Editing a nanobody against a bacterial CbbQ/NirQ/NorQ/GpvN family protein

The target, a CbbQ/NirQ/NorQ/GpvN family protein, has the sequence: MASELRPPPSSSPAHGCWYREVGDELSCFRAAAAASLPVLLKGPTGCGKSRLVEAMAHELDRPLVTVACNDDTGAADLLGRWLVQGGDTVWQDGPVTRAVRSGAVLYLDEIAEAREDVIVVLHPLADHRRELFLDRHDEHLVAPPEFRLVVSFNPGYRQGAKDLKPSTRQRFVTIGLDYPPATVEQEIVANEAPCDAALARRLVALARKIRALDELALRETVSTRLLVMTARLVIAGLPPRTAGEAGIVGPLTDDDETAAALRELVQLSL

The starting binder, a nanobody of 113 residues, has the sequence: DVQLQASGGGSVQAGGSLRLSCVASQNVFDDLSVGWYRQVPGSQRERVALINDGKIYYAGSVEGRFTISRDNAKNSIYLQMNNLKPEDSAVYYCRAWYGKPYWGQGTQVTVSS

In silico complex, binder last:
Amino acid sequence: MASELRPPPSSSPAHGCWYREVGDELSCFRAAAAASLPVLLKGPTGCGKSRLVEAMAHELDRPLVTVACNDDTGAADLLGRWLVQGGDTVWQDGPVTRAVRSGAVLYLDEIAEAREDVIVVLHPLADHRRELFLDRHDEHLVAPPEFRLVVSFNPGYRQGAKDLKPSTRQRFVTIGLDYPPATVEQEIVANEAPCDAALARRLVALARKIRALDELALRETVSTRLLVMTARLVIAGLPPRTAGEAGIVGPLTDDDETAAALRELVQLSL
Amino acid sequence: DVQLQASGGGSVQAGGSLRLSCVASQNVFDDLSVGWYRQVPGSQRERVALINDGKIYYAGSVEGRFTISRDNAKNSIYLQMNNLKPEDSAVYYCRAWYGKPYWGQGTQVTVSS
């Protein structure tokens, strides 16, 4: 039986720091945190990974350092670099180094997008030694007991999806996430566009149909973000089916056969 | 060693205002996490306002009434408390996370009906 979703309390402890649990992800995160084990959040883009980490850092009452990784993200960006200030050179810590020194929760979003030298840096930090080597600063750090490492990974659907090596994945406790329940996703779309409830319901229904079709050759499936964008196109005056072409079909695929299949779903649902 | 000195508490009628100050012995407020907590005797300390890596968070019970601010030149953080209610009565503590948490000694706020 799936976890029951509950609205936030009327007197929430802090705004923007709550998370609606779908399965066992909070219990798993709490156990991993108590055991000082690094966590890998596995799930599609926009499924609430960042919100989960924010909520858990708030619950732990720990600083949170967030890094959004991409294909330009290298080890120097995360560890630190020498800067010229007033004719001198000074070392400036990067976000990973800051988090380790501070005993923070470190969240590396989309770690598979980062350059390979980042993975090399993370391995000793993620194993039992909890070490960080700053070769360019000639410094060796051991993470304090308060430090927590969290990374996220979107496994992708098909061709071109970046993956993590088995040796890397095995260093982490894996927590699987999925998109929120339909009613929660409808609220998100309706509030963020903004749009009326009927449009939000149709968009979410369409998204759930697309996500359920395993035979589609998608690199990534439709995210809640694409639904919000599509709703905003409708509000701006596009017919819903035209908005679905621009906001859903186009972003998901360049393959003519897949696009035709998606277009038919858009026509049935919008 | 980091020392935090909180001040500005006192007694005030409901609806009144107070401004709390916290001065650090060194530059610790330009780091990841700084904020204000409060504690009523017999209860756990609760987070009231926080600056974390540049983002500001408030407890729901104080949102719109309290404002946290920071002055790095003076190694200080502040909590402006407006429209105070009797349930805001507590000992208020500042905290800075600088490798580990450091706490001020606390300053009493008492709000009478």

The site centres on the target's D61, R62 and P63 loop and the following strand, L64 to T66. Around these lie helical residues E54, H58, R98, R101 and S102, and a loop spanning H15 to C17. Numbering runs sequentially along each chain, with no antibody scheme. All structures and changes in binding are computed, not measured. Each round edits the incumbent, the best design so far, and is compared with it.

Round 1 combines Y57N in CDR2 with W97L in CDR3. The binder's Y57 has no lasting contact, while W97 rests against the target's R62, P63 and S102 and hydrogen-bonds to the S102 backbone. Predicted affinity decreases, and the variant cannot be placed with confidence. Leucine lacks both the broad ring and the NH donor of tryptophan, which makes W97L the likelier cause, though the edits are not separated.

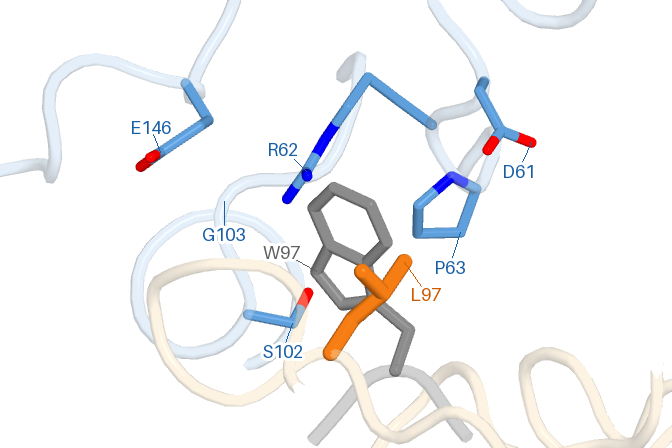
W97L is shown near target D61, R62, P63 and S102, with the old side chain gray, the new one orange and target residues blue. Here and below, any dashes link polar atoms that lie close in one sampled model; a bond that most other predictions lack is treated as absent in the text.

Round 2 makes D53P in CDR2, where the aspartate forms a salt bridge with the target's R98. The variant comes out behind in the prediction, with an uncertain pose. Proline removes the charge and restricts the backbone, and either could unsettle this loop.

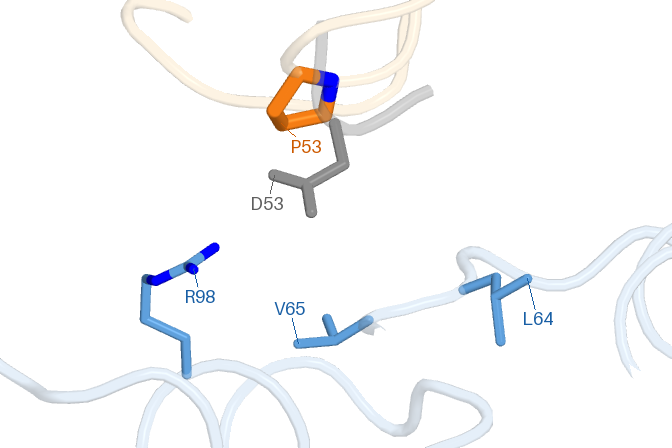
D53P is shown near target L64, V65 and R98, with the variant laid onto the incumbent's pose.

Round 3 tries K55R, also in CDR2, at a lysine paired with the target's E54. This design is predicted to bind worse, and no reliable arrangement emerges. Since arginine keeps the positive charge, its larger, flatter tip may be what suits the position less well.

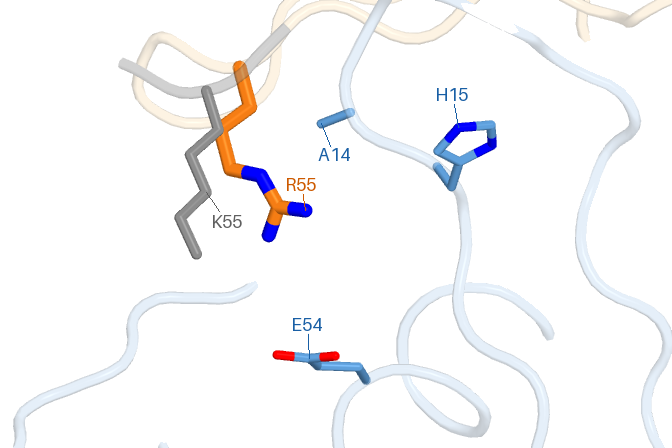
K55R is shown near target A14, H15 and E54.

In round 4 the edit is N52Q. This CDR2 asparagine lies against the target's P63 and hydrogen-bonds to the backbone of L64. By the model, the variant is less likely to bind, and its placement is doubtful. Glutamine offers the same amide one carbon farther out, so the bond to the target's backbone probably depends on precise reach.

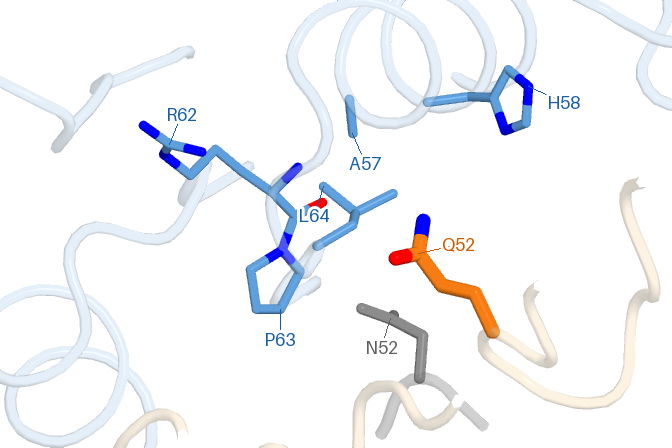
N52Q is shown near target H58, R62, P63 and L64.

Round 5 pairs L32Q in CDR1 with A59P in CDR2. The binder's L32 covers the target's P63 and V65, whereas A59 makes no regular contact. The pair comes out behind in the prediction and finds no dependable pose. A polar amide is a poor partner for that hydrophobic patch, but the proline could also distort the binder.

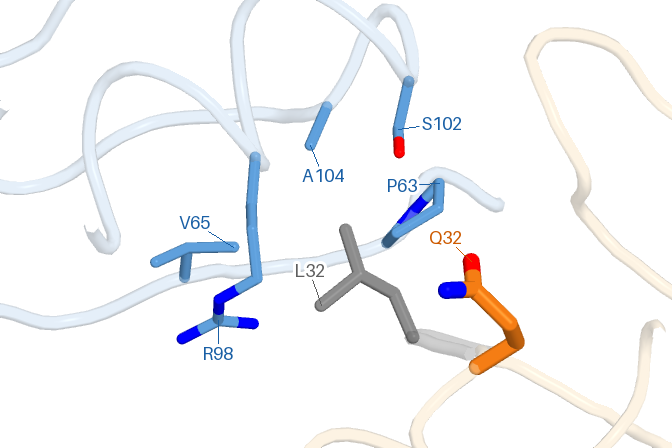
L32Q is shown near target P63, V65 and R98, with the variant laid onto the incumbent's pose.

Round 6 returns to the aspartate that pairs with the target's R98, this time with D53R. Predicted affinity decreases, leaving the pose unresolved. An arginine facing R98 would be expected to repel it. Together with the proline result, this suggests that a small acid suits the position.

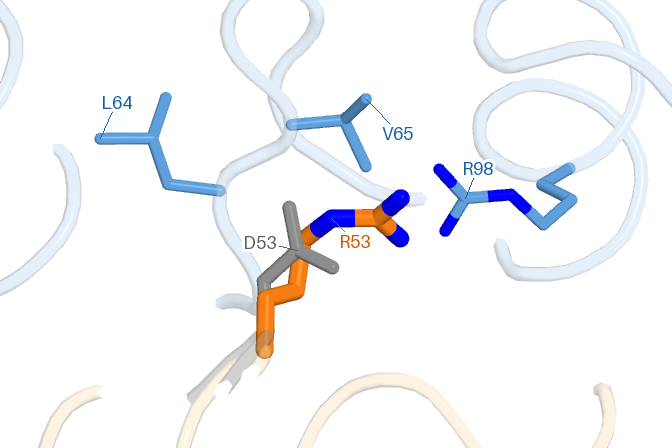
D53R is shown near target L64, V65 and R98, with the variant laid onto the incumbent's pose.

Round 7 brings N52D together with Y57W. The binder's N52 meets the target's P63 and L64 backbone, while Y57 has no persistent partner. The design is predicted to bind worse and is not confidently positioned. Aspartate keeps the length of asparagine but cannot donate a hydrogen bond to a backbone carbonyl. That may explain the loss, although the bulk of tryptophan may contribute. The starting design remains the incumbent.

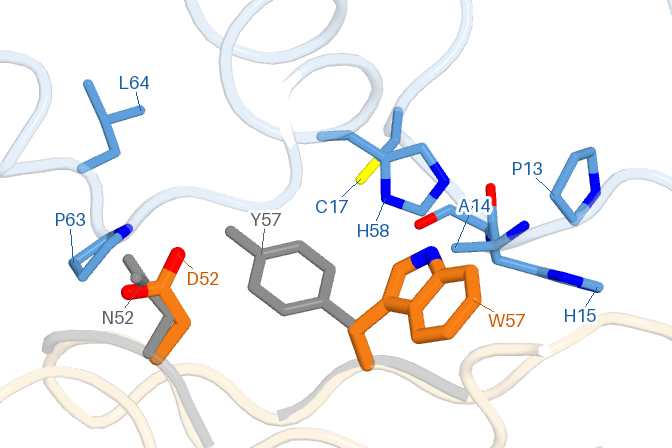
N52D and Y57W are shown near target H15, C17, H58, P63 and L64, with the variant laid onto the incumbent's pose.

Round 8 makes D31F in CDR1, at an aspartate that only grazes the target's S102. Predicted affinity increases, and D31F is carried forward. The phenylalanine itself holds no stable contact, but the pose shifts and the neighbouring L32 now lies against S102. The benefit therefore seems indirect, perhaps arising from how the loop is seated.

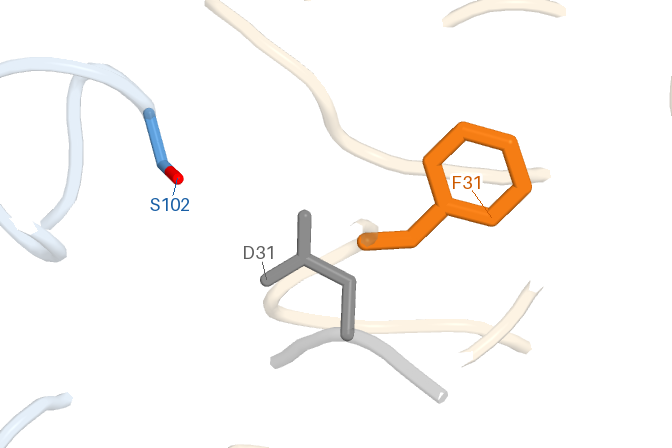
D31F is shown near target S102.

Round 9 joins F29S in CDR1 to Y57N. In the incumbent, F29 has no lasting contact, and Y57 now leans on the target's C17. The variant comes out ahead in the prediction, so both edits are kept. Neither new residue engages the target consistently, and the contacts do not explain the gain or assign it to either edit. The tolerance of Y57N here does strengthen the suspicion against W97L in round 1.

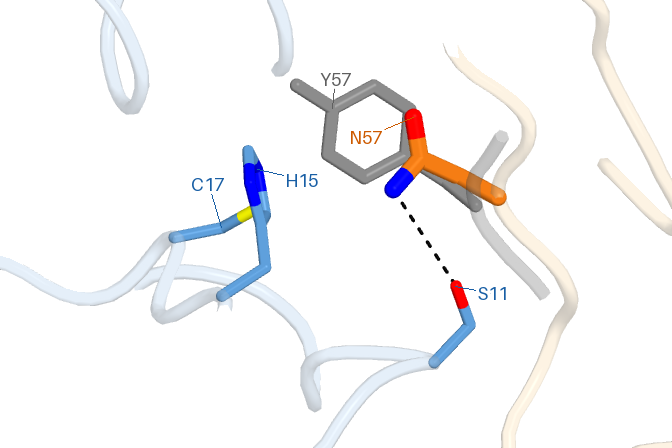
Y57N is shown near target S11, H15 and C17.

Round 10 tests L50F in CDR2, where the leucine just brushes the target's D61. The model rates the variant less likely to bind, and the edit is dropped. The phenylalanine establishes no regular contact. Its ring might disturb the nearby binder residues that hold D61, but the contacts give no clear reason.

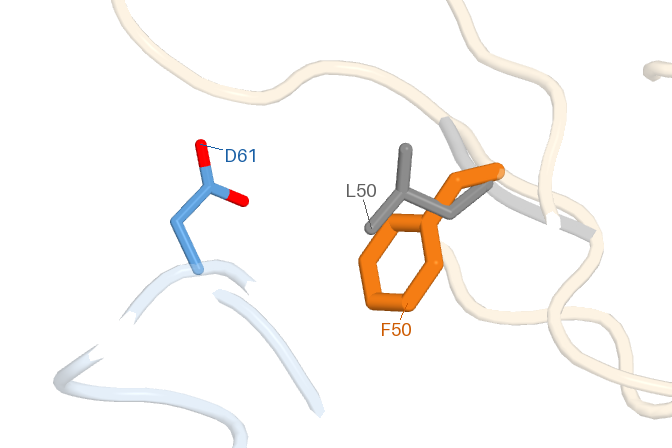
L50F is shown near target D61.

Round 11 introduces G99D in CDR3. The glycine's backbone is hydrogen-bonded to the backbone of the target's S102. Predicted affinity increases greatly, and this variant becomes the incumbent. D99 gives up that bond and makes only glancing contact with R101 and S102, but the pose shifts. The binder's D30 gains a backbone hydrogen bond to the target's R98, N52 gains a bond to the R62 backbone, and D53 settles against L64. In exchange, the binder's L32, S33 and Y37 lose their packing against S102, P63 and D61, respectively. An acid near R101 may be electrostatically favorable, although no salt bridge appears, and the reseated interface is the more plausible source of the gain.

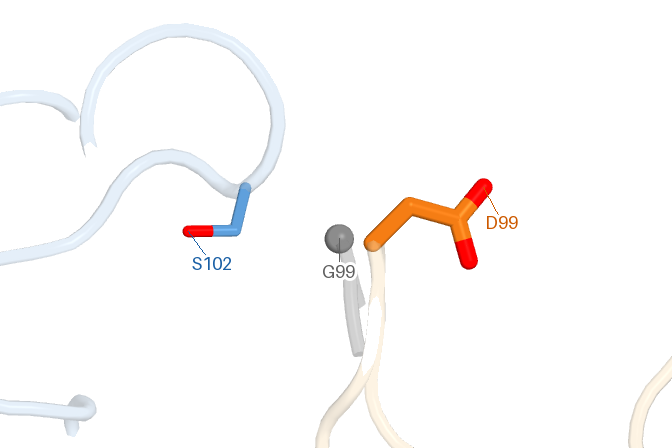
G99D is shown near target S102, with the old binder laid onto the new pose.

Round 12 combines F31H and K55H. The binder's F31 now lightly contacts the target's R98, and K55 retains its salt bridge with E54. The variant falls far behind in the prediction, without a trustworthy pose. Histidine is shorter than lysine and mostly uncharged, so it would probably lose the bridge. However, F31H also replaces a residue that helped earlier, and the two effects cannot be separated.

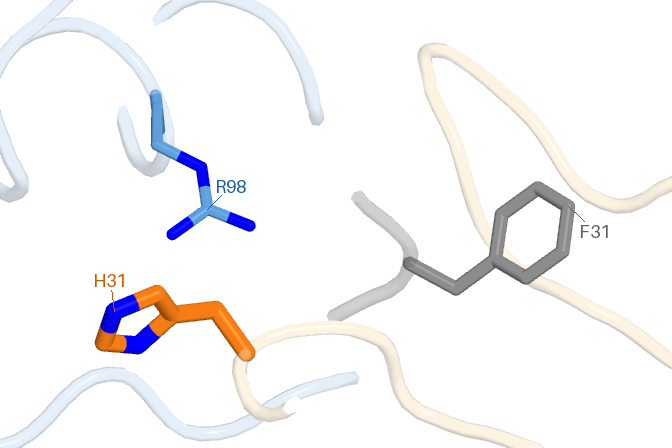
F31H is shown near target R98, with the variant laid onto the incumbent's pose.

Round 13 makes N52F and W97E. The binder's N52 bonds to the backbones of the target's R62 and L64, W97 bonds to that of S102, and both lie against P63. The design is predicted to bind far worse, and its orientation is uncertain. Phenylalanine cannot supply the amide's hydrogen bonds, and glutamate lacks tryptophan's ring and donor. Either loss could be enough.

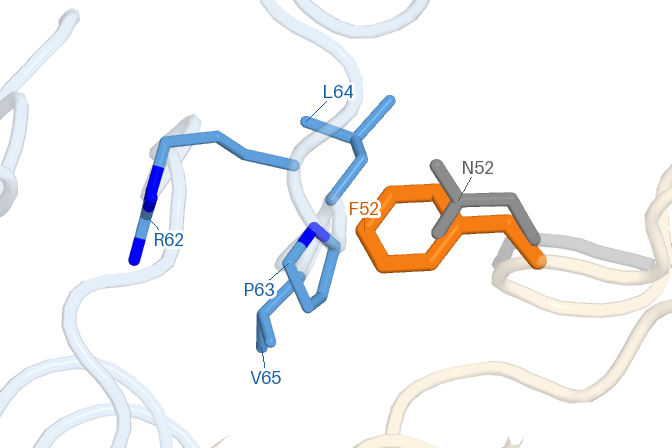
N52F is shown near target R62, P63, L64 and V65, with the variant laid onto the incumbent's pose.

Round 14 tries S29D in CDR1, at a serine with no sustained target contact. Predicted affinity is essentially unchanged, and the incumbent stays. The aspartate likewise finds no partner, consistent with a position outside the interface.

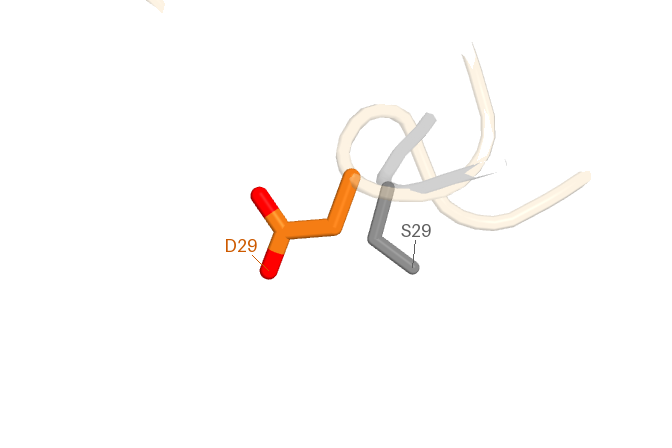
S29D is shown with no target residue close enough to be drawn.

The best design is that of round 11, carrying F29S, D31F, Y57N and G99D: DVQLQASGGGSVQAGGSLRLSCVASQNVSDFLSVGWYRQVPGSQRERVALINDGKINYAGSVEGRFTISRDNAKNSIYLQMNNLKPEDSAVYYCRAWYDKPYWGQGTQVTVSS

It is predicted to bind far better than the start, with a confidently modelled interface. Here the binder's N57 hydrogen-bonds to the target's C17 backbone and rests against C17 and H58, while framework residue E63 meets H15. The binder's D53 now bonds to T66 instead of pairing with R98.

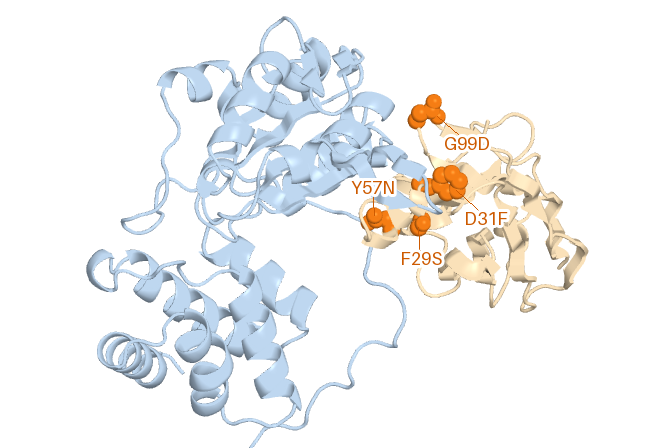
The final complex is shown with the target pale blue, the binder pale orange and side chains that differ from the start as orange spheres.

The predictions favor a binder built around the target's D61 to V65 stretch. Binder position 52 wants a short amide for the exposed backbone, with a small acid at 53 and lysine at 55 facing E54. Hydrophobic L32 and the ring and donor of W97 cover P63, though both were edited only in pairs. The binder's Y37, R47 and R95 hold D61 throughout the comparison of start and finish, but were never varied. Improvement comes from the margins, notably phenylalanine at 31 and aspartate at 99, apparently by reseating the binder. The predictions discourage proline or a positive charge at 53, added bulk at 50, and even the conservative exchanges N52Q and K55R.